Side-chain chemistry at the interface between a minibinder and an Rhs protein

A protein surface that mixes aromatic and aliphatic side chains with charged groups and exposed backbone poses a problem of exchange. Covering the nonpolar parts releases water favorably, but each polar group buried along the way needs a partner to replace the water it loses. The site considered here is such a surface, formed by helices and loops of the type IV secretion protein Rhs from Pseudomonadota. The binder is a 66-residue minibinder that meets it with two helices. All structures and outcomes are computed rather than measured, so each statement about binding is a prediction drawn from a modeled interface.

Target sequence: MPESQASCTKDSEVDKNIREARNHYNPFWFYDQVRNKGPWDYKQQGAQYQDLGNFNYGATGAAFGFPDTILYRMAGWAQRQAGTSKPAWGHPLGSSPYGDDPDDQEQIRHGIEYARCRCPS

Starting binder sequence: ESFEERMRRFLEAQREARERFEEMLEEARETSEENVRDVKELAMEFAEAAEARYRDIIRRYLAENQ

The predicted pose of the binder on its target:
Amino acid sequence: MPESQASCTKDSEVDKNIREARNHYNPFWFYDQVRNKGPWDYKQQGAQYQDLGNFNYGATGAAFGFPDTILYRMAGWAQRQAGTSKPAWGHPLGSSPYGDDPDDQEQIRHGIEYARCRCPS
Amino acid sequence: ESFEERMRRFLEAQREARERFEEMLEEARETSEENVRDVKELAMEFAEAAEARYRDIIRRYLAENQ
Repeated sequence: MPESQASCTKDSEVDKNIREARNHYNPFWFYDQVRNKGPWDYKQQGAQYQDLGNFNYGATGAAFGFPDTILYRMAGWAQRQAGTSKPAWGHPLGSSPYGDDPDDQEQIRHGIEYARCRCPS
Repeated sequence: ESFEERMRRFLEAQREARERFEEMLEEARETSEENVRDVKELAMEFAEAAEARYRDIIRRYLAENQ
């Protein structure tokens, strides 16, 4: 209980990114932030940051205004464009996990939930 | 930020996004029909996000004037 209220102080990297996303309206700005080698491609700083990258993508995408399913499908398109999608993961125009790694999809979901529960607006 | 400022920034951003989509579509036409299809699908997805932002701007205005 007290930790949840304290966690709304907006000191984390993701909290800063959420505030920034809410202050922009151009979806290409968002795309440029999260794309491969963009400023929010945290796995470029090390593979240990892959989960943070997916979490941040979900959180900032939700803060920007993308519906959940669009965020999941866009991640599937990115996986496909990278050449790392697998047939078992389906296709972005199909059903979950939309051509994306299911583990990445789960981290995206956690990020979306974080943005909506922590500081809804 | 007032409703008018929020809406002005939103509309300007949509014009900028449209220009960028037109550039992407032209490049895709020079490459393949599959690339054209992918760009059009991306445009539809971005339009859904823009619509959600537009509705949020309207919703805030109505709430602030209740």

At the start, the binder's first helix lies along target residues Tyr25 to Phe28. Its second helix runs from the target's Arg80 and Trp77, past Met74, Ile70 and Phe66, to Tyr25. Each design is made from, and compared with, the best one so far, called the reference.

The first design combines A17F, E45F and R60E, which are predicted to help binding greatly. On the binder's second helix, Glu45 forms a salt bridge with the target's Arg73 and a hydrogen bond to Trp77. Phe45 gives up both, stays against Ile70 and Arg73, and spreads over Met74, Trp77 and Leu93, a largely nonpolar patch that plausibly suits a ring better than a carboxylate. On the first helix, Phe17 touches the target's Pro27 and Phe28, as alanine does, while position 60 has no lasting contact in either form. Elsewhere, binder Asp38 gains bonds to Trp77 and Arg80, and Glu1 gains a hydrogen bond to Tyr25 as Gln14 loses one. This comparison alone cannot divide the credit, and all three mutations pass into the new reference.

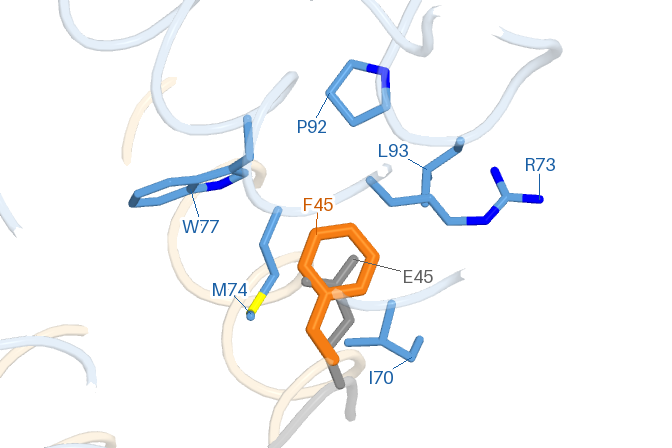
E45F among target residues Ile70, Arg73, Met74, Trp77 and Leu93, with the old side chain in gray, the new one in orange and the target's residues in blue. The close-ups each come from a single predicted structure, whose polar contacts are dashed; the description keeps to bonds found in a majority of the models.

With R53M, the binder is predicted to bind about as strongly as the reference. Arg53, on the second helix, hydrogen-bonds to the target backbone at Arg22, His24 and Phe64 and rests against Tyr25. Methionine loses those bonds but lies against both Tyr25 and Phe64, and binder Arg6 gains a hydrogen bond to Tyr25. The new contacts may roughly repay the lost ones. The reference keeps Arg53.

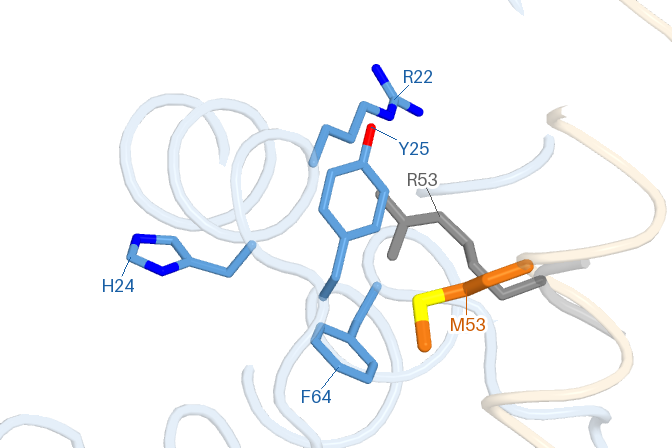
R53M beside target residues Arg22, His24, Tyr25 and Phe64.

For the design carrying F10M, D38N and F45M, the computed strength of binding shrinks sharply. Met10, on the first helix, still touches the target's Tyr25. Asn38, on the second, keeps hydrogen bonds to Trp77 and Gln81 but loses the salt bridge to Arg80 and the packing against Trp77, while Met45 no longer reaches Leu93. Either the missing charge or the exchange of a rigid ring for a flexible chain could be responsible, and none of the mutations is kept.

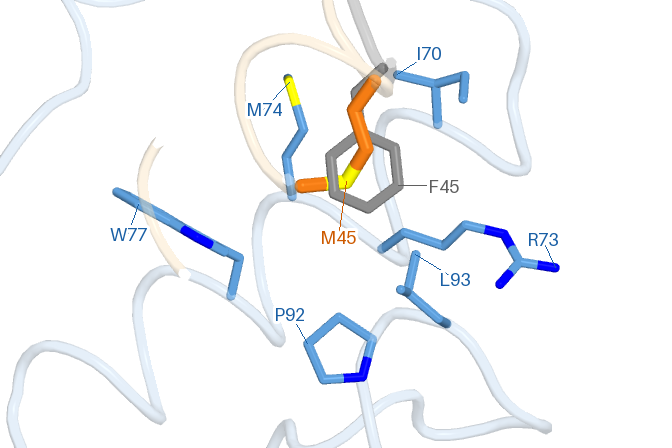
F45M with target residues Ile70, Arg73, Met74, Trp77 and Leu93.

The affinity of the design with D38E and E41R is estimated to be far lower than that of the reference. Binder Glu38 stays bonded to the target's Trp77 and Gln81, yet loses the salt bridge to Arg80 despite keeping its charge. Arg41, a turn along the helix, touches Trp77 and Leu93 just as glutamate does, but brings positive charge toward a region bearing Arg73 and Arg80, which may be unfavorable. Binder Leu42 and Met44 also lose touch with Tyr31 and Leu93, respectively. Both mutations are set aside.

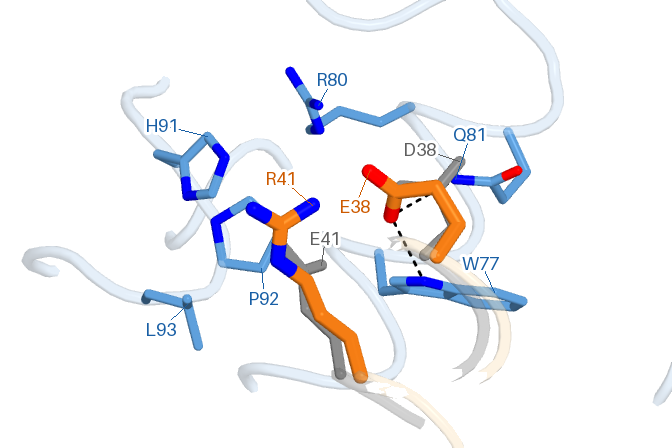
D38E and E41R near target residues Trp77, Arg80, Gln81 and Leu93.

The mutation A52N raises predicted affinity. Ala52, on the second helix, simply rests against the target's Pro67, whereas asparagine hydrogen-bonds to the backbone of Gly65 in the same loop. Loops often leave backbone groups unpaired, and a short amide is well suited to meeting one, which probably explains the gain. Around it, binder Glu48 settles against Pro67 and Ala49 against Phe64, although Glu1 loses its bond to Tyr25 and Arg20 approaches the like charge of the target's Arg35. This design becomes the reference.

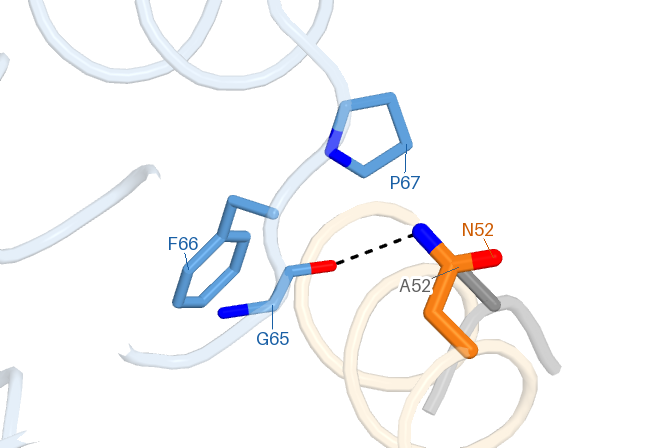
A52N beside target residues Gly65, Phe66 and Pro67.

In the model, binding after F45L moves steeply downward. The reference's Phe45 spans the target's Ile70, Arg73, Met74, Trp77 and Leu93, but with leucine the binder cannot be placed reliably, so there are no new contacts to compare. Since leucine is also nonpolar, the patch appears to need something further, perhaps the breadth and flatness of a ring. Phe45 stays.

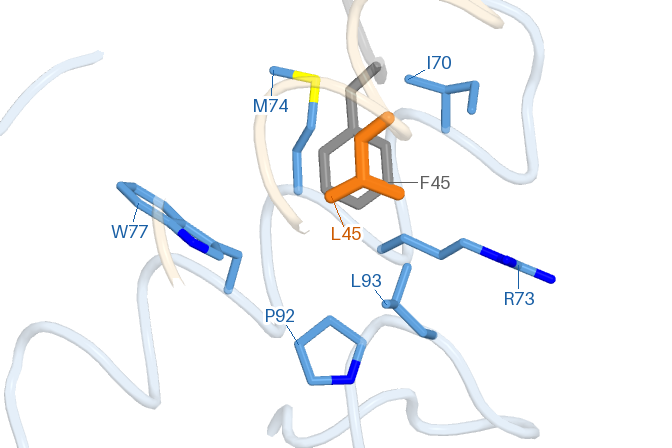
F45L with target residues Ile70, Arg73, Met74, Trp77 and Leu93.

Together, F45E and N52A are predicted to hurt binding severely. Both restore starting residues, removing the ring that lies by the target's Trp77 and the amide that bonds to Gly65, and no dependable arrangement of the complex emerges. Their shares of the drop are not separated here. The sequence does, however, differ from that of the first design only at position 45, which suggests that Phe45 matters greatly to that earlier gain. The reference is unchanged.

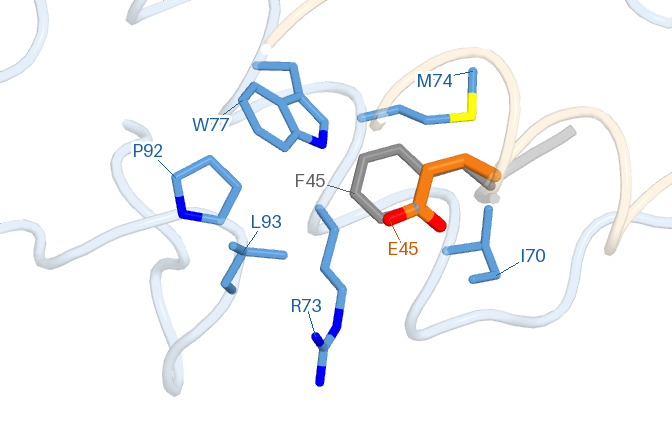
F45E with target residues Ile70, Arg73, Met74, Trp77 and Leu93.

The binder bearing F45I is expected to bind much more weakly than the reference. Its position on the target is uncertain, so what remains of the ring's contacts, from Ile70 to Leu93, is unknown. Isoleucine is shorter than phenylalanine and branches next to the backbone, so it probably covers the patch poorly. The mutation is dropped.

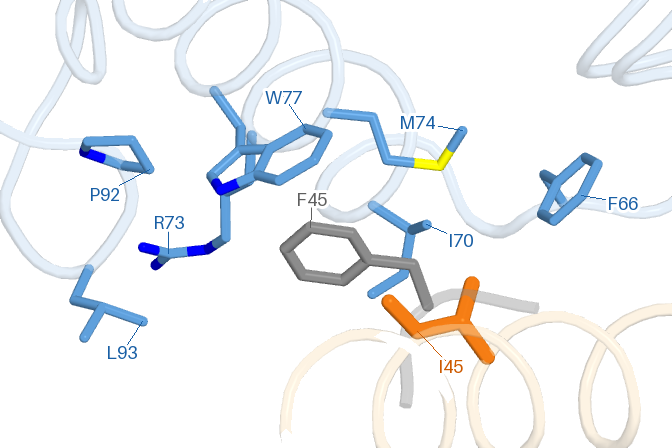
F45I with target residues Phe66, Ile70, Arg73, Met74, Trp77 and Leu93.

For the design with F21Y and D56M, the predicted strength of binding grows. On the first helix, Phe21 lies against the target's Phe28, which Tyr21 only grazes. On the second, Asp56 has no persistent partner, and Met56 just brushes Ala63 and Gly65. Binder Asn52 adds contact with Pro67 and Arg20 is no longer close to Arg35, while Glu41 parts from Trp77 and Glu48 from Pro67. These small shifts do not clearly explain the improvement. Both mutations enter the new reference.

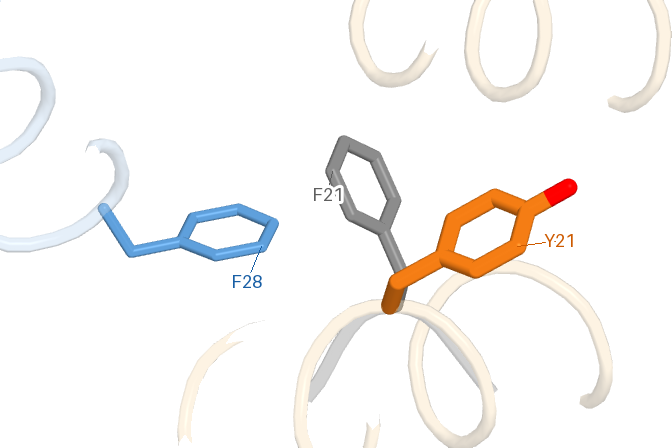
F21Y beside target residue Phe28.

With F46Y, A49L and N52K, affinity is estimated to be far below that of the reference. Binder Phe46 sits among the target's Pro27, Phe28, Tyr31, Phe66 and Met74, Ala49 lies against Phe66, and Asn52 bonds to Gly65. The mutant yields no trustworthy complex. A hydroxyl in nonpolar surroundings, crowding at position 49 and loss of the amide are all possible causes, and none of these changes is retained.

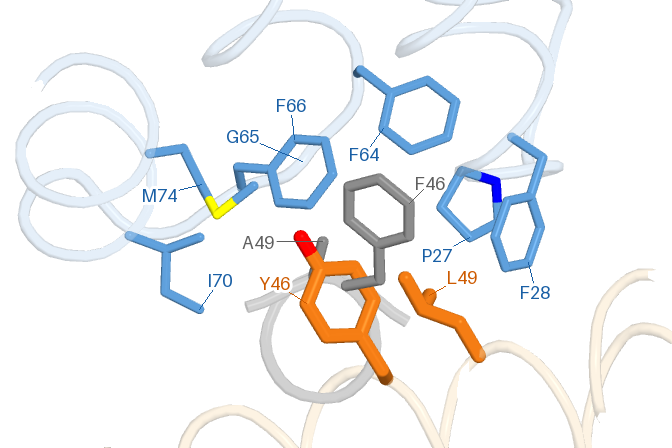
F46Y and A49L among target residues Pro27, Phe28, Phe64, Phe66, Ile70 and Met74.

The pair E34A and I57S lowers modeled affinity by a wide margin. Toward one end of the second helix, alanine removes the salt bridge between Glu34 and the target's Arg80. Toward the other, Ser57 still touches Tyr25 and adds a hydrogen bond to it, but offers less nonpolar surface than isoleucine. Binder Arg6 and Gln14 lose their contacts with Tyr25, and Phe17 leaves Pro27. New packing by binder Tyr21, Ala50 and Arg53 apparently fails to compensate. Either mutation could carry the cost, and neither is kept.

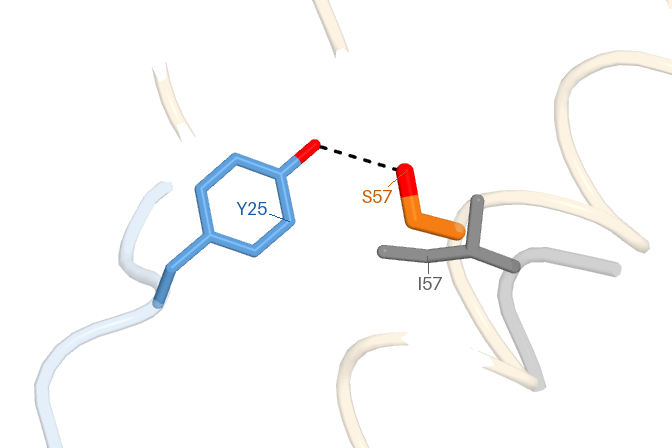
I57S beside target residue Tyr25.

According to the model, binding after E16T and F46L moves neither up nor down to any clear degree. Position 16, on the first helix, only skims the target's Asn26 with either residue. Leu46 reaches the same partners as phenylalanine, namely Pro27, Phe28, Tyr31, Phe66 and Met74, and binder Ala49 gains contact with Phe64. Leucine thus seems adequate here, in contrast to position 45. The reference stands.

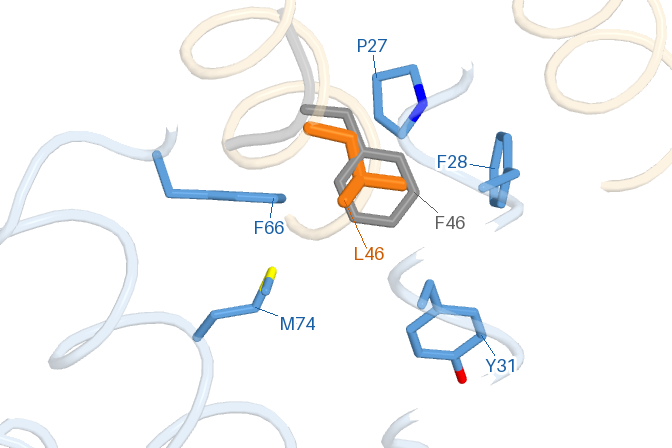
F46L among target residues Pro27, Phe28, Tyr31, Phe66 and Met74.

The combination of R9V, E16K and A49I is predicted to weaken binding greatly. Val9, on the first helix, stays against the target's Tyr25 but lacks arginine's hydrogen bond to the Asn23 backbone, and Lys16 remains at the fringe by Asn26. Ile49 touches Phe64 and Gly65 as well as Phe66, while binder Asn52 loses Pro67, Arg6 loses Tyr25 and Met44 gains Leu93. Added contact need not mean a better fit: the larger residue at 49 may wedge the helix away from the loop, although the other mutations could also be responsible. The design is discarded.

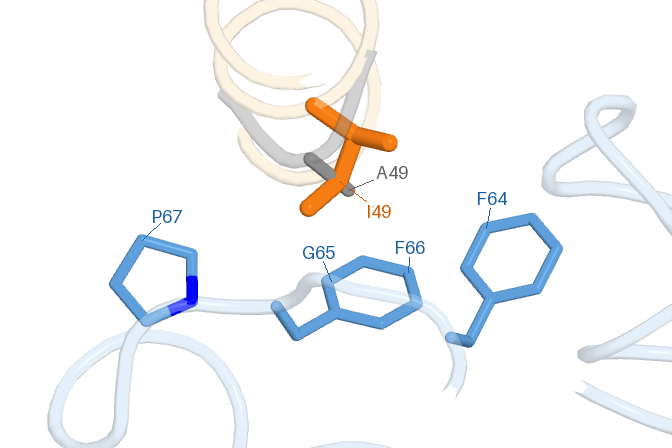
A49I beside target residues Phe64, Gly65, Phe66 and Pro67.

Carrying R20K and E48F, the binder is computed to bind about as strongly as the reference. Lys20, on the first helix, keeps arginine's contact with the target's Phe28 but not its salt bridge to Asp32. Phe48, on the second, touches Ile70 just as glutamate does. Either both changes matter little or their effects cancel, and the reference remains as it is.

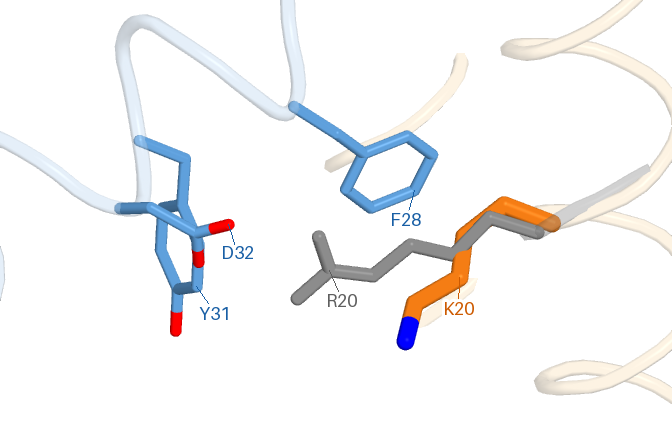
R20K near target residues Phe28, Tyr31 and Asp32.

For the design with R9P, E34V and F45V, the expected strength of binding falls sharply. No reliable complex is obtained, so any explanation rests on what is removed: the Arg9 side chain that bonds to the target's Asn23, the Glu34 charge that pairs with Arg80, and the Phe45 ring. Proline may also disturb the first helix. The result fits the other replacements of Phe45 without isolating that position, and nothing is carried forward.

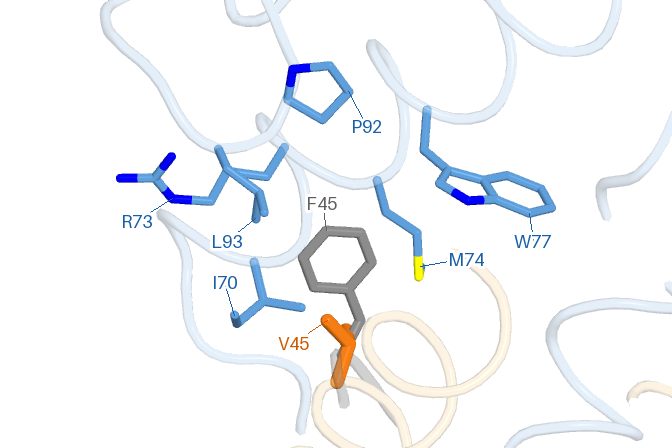
F45V, laid onto the reference's pose, with target residues Ile70, Arg73, Met74, Trp77 and Leu93.

The affinity of the design with L42R, E48I and A49K is estimated to be much lower than that of the reference. Before mutation, these second-helix residues all face nonpolar or aromatic parts of the target, with Leu42 on Tyr31, Met74 and Trp77, Glu48 on Ile70, and Ala49 on Phe66. Afterward, the binder has no well-defined placement. Long, charged side chains at 42 and 49 would plausibly be costly to bury, though the three effects cannot be separated. The reference is retained.

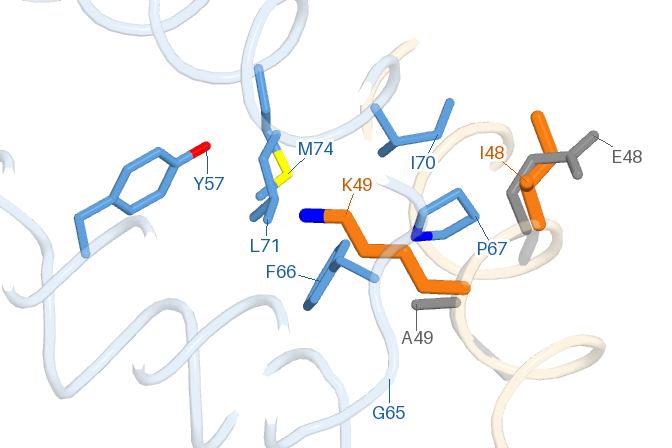
E48I and A49K, laid onto the reference's pose, near target residues Gly65, Phe66, Pro67, Ile70 and Met74.

On its own, F46L leaves predicted affinity essentially unchanged. Leucine keeps the ring's contacts with the target's Pro27, Phe28, Phe66 and Met74, though here it misses Tyr31, and binder Phe45 and Ala49 pick up Pro92 and Phe64, respectively. This supports the inference that position 46 needs nonpolar bulk but not aromaticity. The reference keeps Phe46.

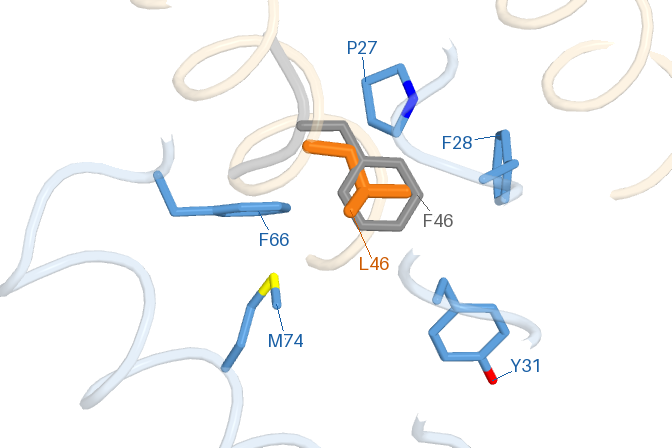
F46L with target residues Pro27, Phe28, Tyr31, Phe66 and Met74.

The best design overall is therefore the one that adds F21Y and D56M to A17F, E45F, R60E and A52N. It is predicted to bind far more strongly than the starting binder, and its interface is modeled with confidence.

Final binder sequence: ESFEERMRRFLEAQREFRERYEEMLEEARETSEENVRDVKELAMFFAEAAENRYRMIIREYLAENQ

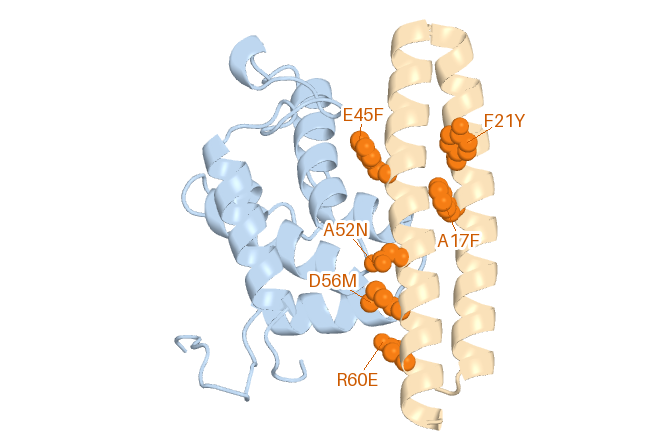
The whole final complex, with the target in pale blue, the binder in pale orange and the side chains that differ from the start as orange spheres.

The predictions favor a binder whose second helix presents a nonpolar center. The clearest preference is for phenylalanine at position 45, across the target's Ile70, Arg73, Met74, Trp77 and Leu93. Position 46 accepts phenylalanine or leucine, and position 52 benefits from an asparagine that reaches the target's Gly65 backbone. Evidence from combined mutations, which is less certain, favors keeping leucine at 42, a small alanine at 49, the acidic Glu34, Asp38 and Glu41 toward the target's Trp77 and Arg80, and Arg9, Phe10 and Ile57 around its Tyr25. Binder Tyr21 and Met56 are favored as a pair, for unclear reasons, while positions 20, 48 and 53 tolerate the substitutions tried. The predictions argue most firmly against replacing the ring at 45 with an aliphatic or acidic side chain, and more tentatively against bulk at 49, positive charge in the nonpolar center, and loss of an acidic partner for the target's Arg80.